The target was a polymer-forming protein from Celeribacter, possibly a single domain of it. Its site combined strands rich in aliphatic side chains with loops containing glycines and a few charged residues.

Target sequence: MINLRRVMDEDRVFSESGSYDGLIARDAVVQEGVELRLQGVVGGNLVVKRGALVYLDATVGGAIRNEGGRILPVRVLEAPFLESA

The binder was a nanobody, which began as: QVQLQESGGGLVQAGGSLRLSCAVSGSSFSDYRFGWYRQAPGKQREFVASILSDGSTYYRDSVKGRFTISRDNAKNTVYLQMNSLKPEDTAVYYCNANRFDPYGDYYNEVYWGQGTQVTVSS

This is the structural model for those sequences.
């Protein structure tokens, strides 16, 4: 059985708010004003546009480029400040 | 600041198992997210598995149920248990560490190991 999802998940552009938990094999772009909880993997760069809000729980293999949005760690949503060590 | 050294690769028959290790030196092991990536000849490096600081795990679909990523904070080591290996799993496997610093605004530290070869014969 061939896994067709690997072919479909190259670059991803998020134009609607919501959640994503999956594999993005290359770059991910979060469009202006989009609020996204991002889990799973971004194999390449994560680009966050003006006014976007990303709760980042994904592994990002490349650069994180914030172009006027906000990026918050997953700890803000799931665990209190004291969770680290 | 963080150095990664993979080990445990080798030659194995299809259906066999291997356990990769990634020894992590440097500061603050518990703050980092870790992942395993692989690269076959002539192909782009691809994601395999990741583990967050809270222990949450993520896998590409083709390895789900066969591979298990884990971390041992006492030994500063990340593991990849690979079961039911297939020839298509043949690749150089790389350990990755990353940390997003919310106080640094948009800062993502990324470190890579040197890789360890996994060869699965039919």
């Amino acid at each position: 059985m061939i896994n067709l999802r690997r072919v479909m998940d190259e670059d991803r552009v998020f134009s609607e708010s919501g959640s994503y938990d999956g594999l993005i094999a290359r770059d991910a772009v979060v469009q202006e004003g989009v609020e996204l909880r991002l889990q799973g993997v971004v194999g390449g760069n994560l680009v966050v546009k003006r006014g976007a809000l990303v709760y980042l729980d994904a592994t990002v293999g490349g650069a994180i480029r914030n172009e006027g949005g906000r990026i918050l760690p997953v700890r803000v949503l799931e665990a209190p400040f004291l969770e680290s060590a | 600041q963080v150095q990664l050294q993979e080990s445990g690769g080798g030659l194995v028959q299809a259906g066999g198992s291997l356990r990769l290790s990634c020894a992590v030196s440097g500061s603050s092991f518990s703050d980092y997210r870790f992942g395993w990536y692989r690269q076959a000849p002539g192909k782009q490096r691809e994601f395999v598995a990741s583990i967050l600081s809270d222990g949450s795990t993520y896998y590409r679909d083709s390895v789900k149920g066969r591979f298990t990523i884990s971390r041992d904070n006492a030994k500063n080591t990340v593991y990849l248990q690979m079961n039911s290996l297939k020839p298509e799993d043949t690749a150089v496997y790389y350990c990755n560490a990353n940390r997003f610093d919310p106080y640094g605004d948009y800062y993502n530290e990324v470190y890579w190991g040197q890789g360890t070869q996994v060869t699965v014969s039919s």

All structures and binding effects described here were predicted by computation, not measured. Numbering runs sequentially along each chain, without an antibody scheme. Each trial altered the parent sequence, meaning the best binder up to that point.

## Trial 1: S53F, Y58N, Y106H

In the binder's CDR2, Y58 rested against target D21 and G40, while S53 and Y106 had no lasting contacts. Computed binding went down when all three were replaced. The variant could not be placed reliably on the target, so the cause remained open.

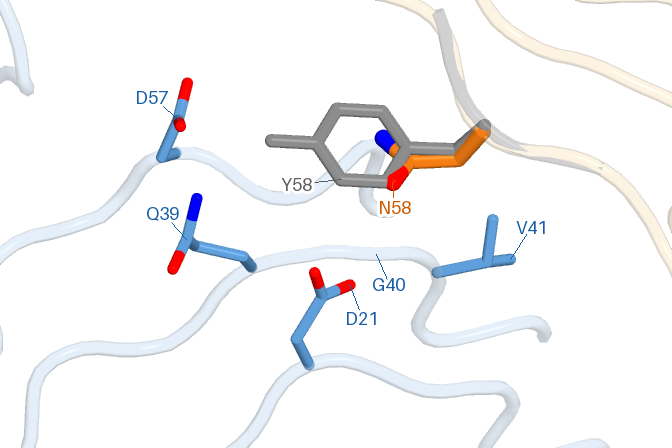
Y58N overlaid on the parent pose near target D21, G40 and V41, with the old side chain gray, the new one orange and target residues blue. Only one of the repeated predictions is pictured each time, with dashes for its possible hydrogen bonds; the discussion ignores those that don't recur across predictions.

## Trial 2: Y58V

Valine alone replaced the tyrosine beside target D21 and G40. The predicted effect was negative. No dependable pose emerged, but a short, branched side chain plausibly covered less surface than the ring.

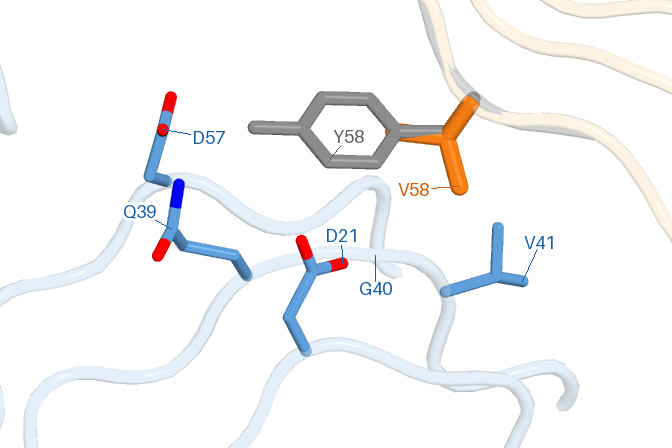
Y58V overlaid on the parent pose near target D21, G40 and V41.

## Trial 3: N98L

N98 in CDR3 only grazed target T59 and V60. Leucine there was predicted to weaken binding. Its contacts were uncertain, although the loss suggested that the polar amide mattered.

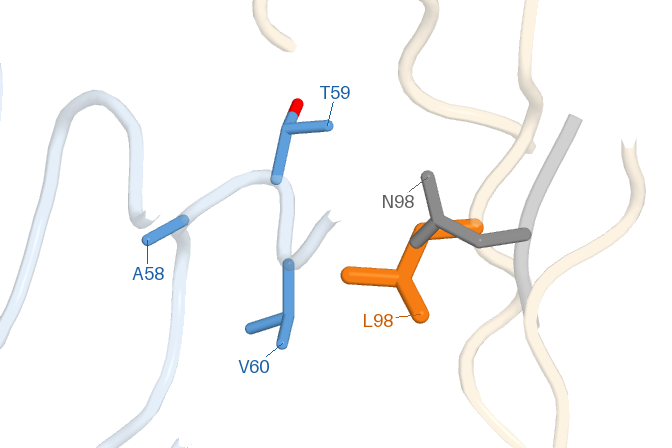
N98L beside target A58, T59 and V60.

## Trial 4: R33H, Y58P, N108V

Binder R33, in CDR1, touched target D57 and hydrogen-bonded to the A58 backbone. Binder N108 bonded to the backbone of target V60 and G62 and lay against I64. Replacing both, along with the Y58 ring, was predicted to be damaging. Lost hydrogen bonds may have contributed, but no reliable pose confirmed this.

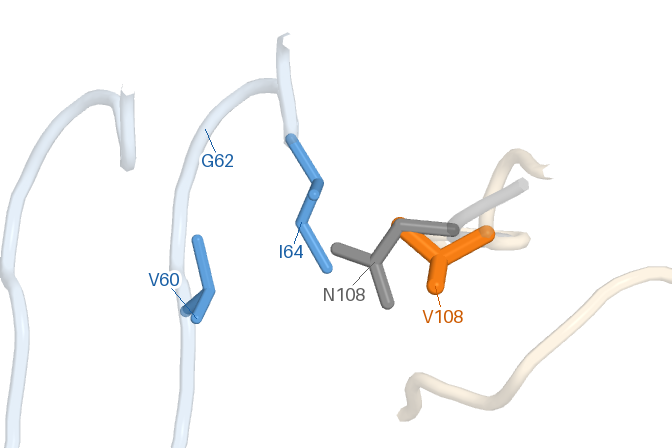
N108V overlaid on the parent pose near target V60, G62 and I64.

## Trial 5: R33L, D54H, N108L

Leucines replaced the backbone-bonding R33 and N108, and histidine replaced D54, which had no regular target partner. The combination was predicted to be tolerated, with binding about unchanged, and was not adopted. With the pose unresolved, contacts could not explain this tolerance.

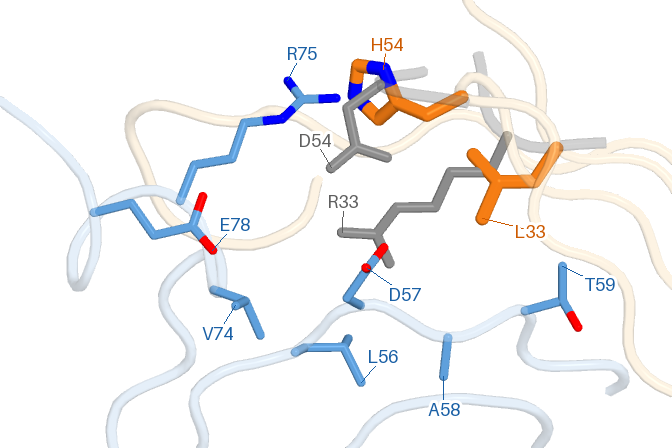
R33L and D54H near target D57, A58, T59 and R75.

## Trial 6: Y58H, F100V, N108Y

Binder F100 covered a hydrophobic patch formed by target L56, I64, I71 and P73. It was shortened to valine, while the Y58 ring and the backbone-bonding N108 also changed. This variant was predicted to bind worse. Its placement was doubtful, and no substitution could be blamed individually.

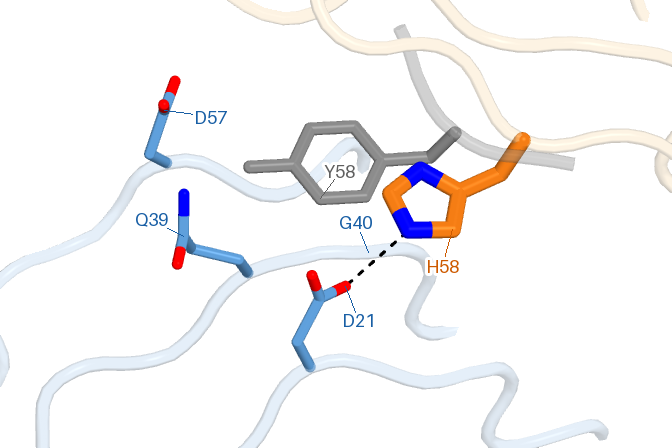
Y58H beside target D21, Q39 and G40.

## Trial 7: D54V, Y58K, F100W

Tryptophan enlarged the ring on the hydrophobic patch, lysine replaced the tyrosine near target D21, and the unengaged D54 became valine. Computed binding fell, and no convincing pose was found. Any attraction between lysine and D21 apparently failed to offset the set's costs.

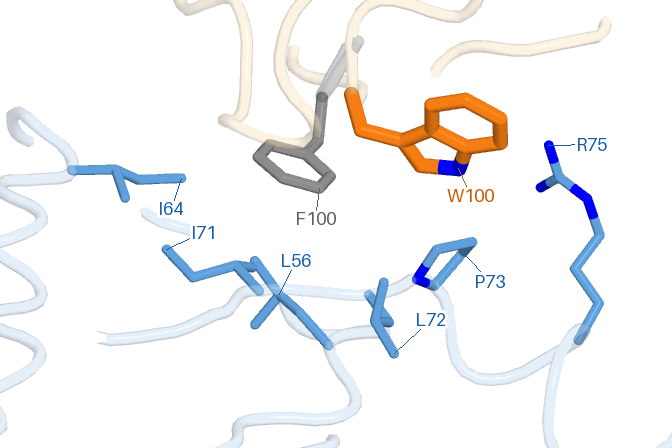
F100W among target L56, I64, I71 and P73.

## Trial 8: R33F, P102G, E109D

Binder R33 met target D57 and A58, P102 leaned on target P73, and E109 had no persistent contact. Their replacement had a negative predicted effect. The new contacts were unresolved, though glycine may have loosened CDR3.

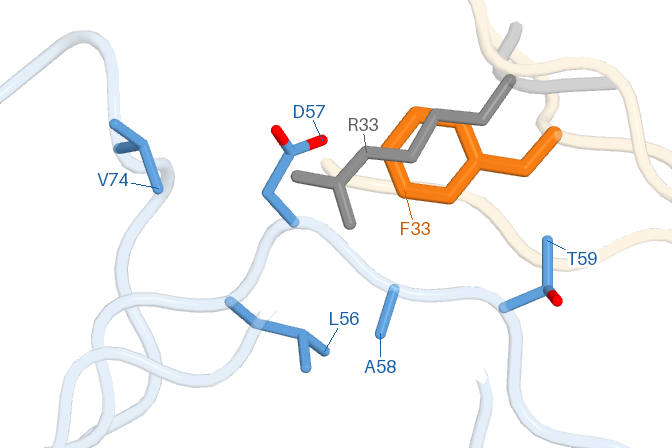
R33F near target D57, A58 and T59.

## Trial 9: Y58F

This substitution removed only the hydroxyl from the tyrosine against target D21 and G40. Computed binding went up sharply, and the variant became the parent sequence.

F58 lay against target R5, G22, G40 and V41, and binder framework residue F47 gained contact with target G43. Glycines leave flat backbone exposed to an aromatic ring. Without a hydroxyl needing water or a bonding partner, the ring probably settled onto that surface more easily.

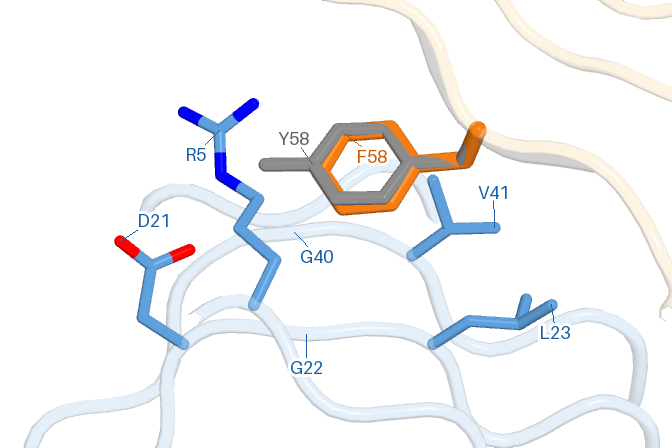
Y58F near target R5, G22, G40 and V41, with the old binder overlaid on the new pose.

## Trial 10: R33L, S56D, N108I

In the new parent sequence, R33 and N108 bonded to the backbone of target A58 and V60, respectively, while S56 had no stable partner. Replacing them was predicted to be severely damaging. No trustworthy pose resulted. Since similar nonpolar replacements had been tolerated in trial 5, lost hydrogen bonds alone seemed an incomplete explanation.

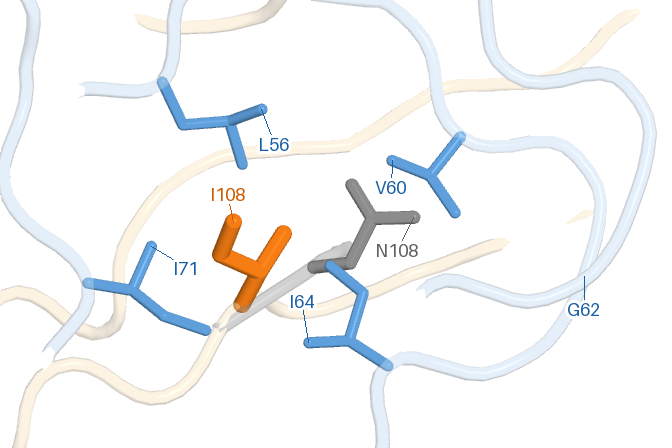
N108I beside target V60, G62 and I64.

## Trial 11: S50T, T57I, P102L

Binder S50 brushed target V41, T57 made no sustained contact, and P102 rested on target P73. The variant was predicted to bind much worse. Crowding by the larger side chains was conceivable, but the pose was too uncertain to tell.

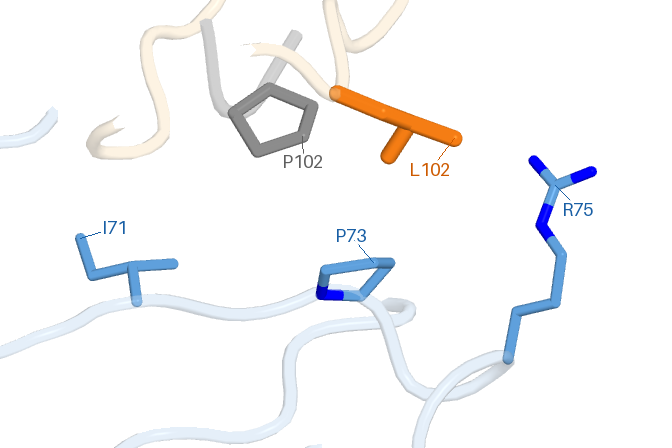
P102L near target I71, P73 and R75.

## Trial 12: R33P, T57Q, F100L

Binder R33 engaged target A58 and T59, F100 touched target L56 and P73, and T57 lacked a partner. Together the substitutions were predicted to be advantageous, and all were carried forward.

The pose shifted. P33 lay against A58 and T59 without the hydrogen bond, L100 kept the ring's partners, and Q57 remained unengaged. Binder D31 reached target R75, while binder Y37 traded target G43 for hydrogen bonds to T59 and the G61 backbone. The gain may have come from this overall reseating.

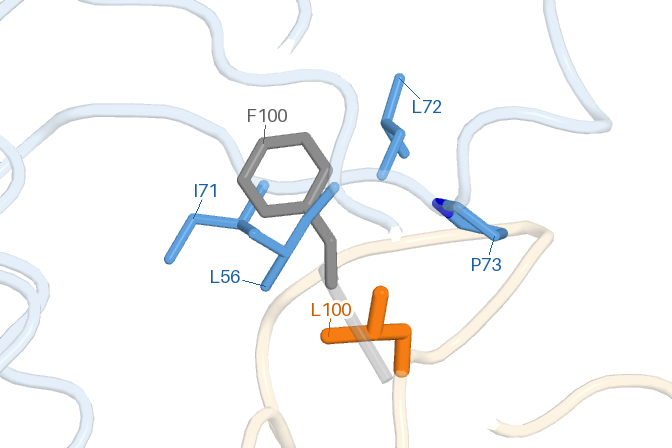
F100L near target L56 and P73, with the old binder overlaid on the new pose.

## Trial 13: L52K, L100Y, V110L

Binder L52 contacted target Q39, G40 and D57; L100 met L56 and P73; and V110 sat against V60, A63 and I64. Changing all three was predicted to weaken binding greatly.

In a shifted pose, K52 only skimmed G40 and D57, Y100 exchanged P73 for I64, and L110 touched just G62. Binder N98 gained a bond to the target V60 backbone, but Y37 lost its bond to G61. Poorer nonpolar packing probably outweighed the gain.

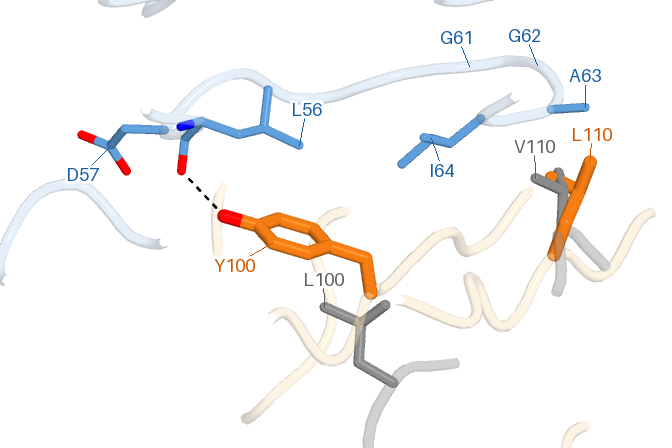
L100Y and V110L near target L56, G62 and I64, with the old binder overlaid on the new pose.

## Trial 14: P33R, P102F, V110N

Binder P33 rested on target A58 and T59, P102 lightly touched P73, R75 and V76, and V110 met V60, A63 and I64. The set was predicted to strengthen binding and gave the next parent sequence.

The pose moved again. R33 regained its A58 backbone bond and formed a salt bridge with target D57. F102 spread over target I71, L72 and P73, and N110 hydrogen-bonded to the backbone of V60, G61 and G62. Binder Y37 returned to target G43. Each new side chain appeared to suit its surroundings, though none was tested alone.

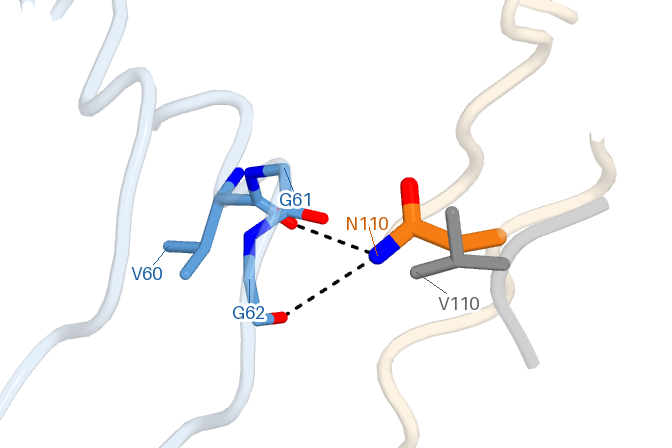
V110N beside target V60, G61 and G62, with the old binder overlaid on the new pose.

## Trial 15: R33F, S50A, Y106L

Binder R33 held target D57 and A58, S50 grazed V41, and Y106 now lay on I64 and I71. With these replaced, computed binding dropped. A50 and L106 kept their predecessors' partners, whereas F33 touched A58 and T59 without the salt bridge or hydrogen bond. That loss was the likeliest cause in this pose.

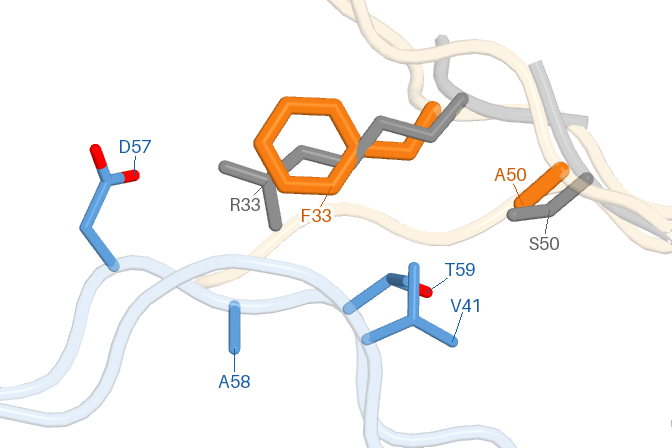
R33F and S50A near target V41, D57, A58 and T59.

## Trial 16: R33F, F58Y, N98F

Binder R33 paired with target D57, F58 covered R5, G22, L23 and V41, and N98 touched T59 and bonded to the V60 backbone. The predicted effect of replacing them was strongly negative.

F33 and F98 made contact but lost the polar bonds. Y58 hydrogen-bonded to target D21 while leaving R5 and L23, and binder Y37 and F47 lost interactions at target G43. Trials 3 and 9 suggested that positions 98 and 58 both contributed.

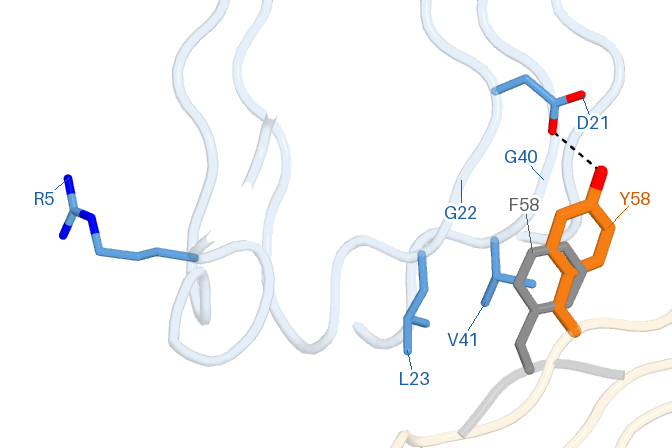
F58Y among target R5, D21, G22, L23 and V41.

## The resulting design

The best design came from trial 14. It carried T57Q, Y58F, F100L, P102F and V110N, had a confidently modelled interface, and was predicted to bind far better than the starting nanobody.

Final sequence: QVQLQESGGGLVQAGGSLRLSCAVSGSSFSDYRFGWYRQAPGKQREFVASILSDGSQFYRDSVKGRFTISRDNAKNTVYLQMNSLKPEDTAVYYCNANRLDFYGDYYNENYWGQGTQVTVSS

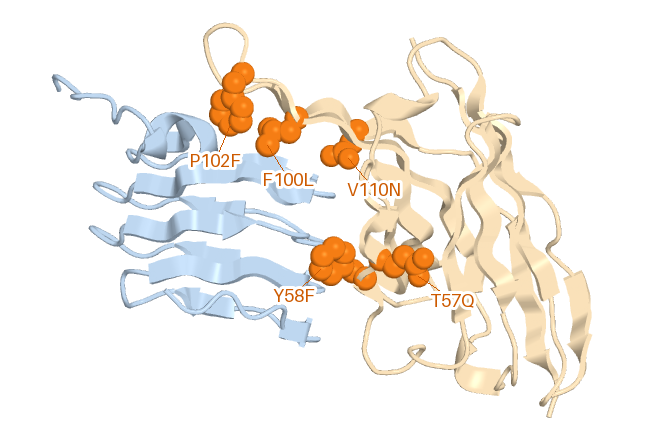
The final complex, with the target pale blue, the binder pale orange and side chains differing from the start as orange spheres.

The predictions most clearly favored phenylalanine at binder position 58, beside framework F47 on the surface around target L23 and V41. This was the only gain traced to a single substitution. On the evidence of combined changes, they also favored nonpolar or aromatic side chains, L100, F102 and Y106, over target L56, I64 and I71 to P73.

Between these patches, the favored chemistry was polar. Binder asparagines 98, 108 and 110 bonded to the target backbone from V60 to G62, and R33 paired with target D57, although proline served in another pose. The predictions argued against tyrosine or valine at 58 and leucine at 98. Less certainly, because other substitutions accompanied them, they disfavored phenylalanine at 33 or 98, lysine at 52, and tyrosine or tryptophan at 100.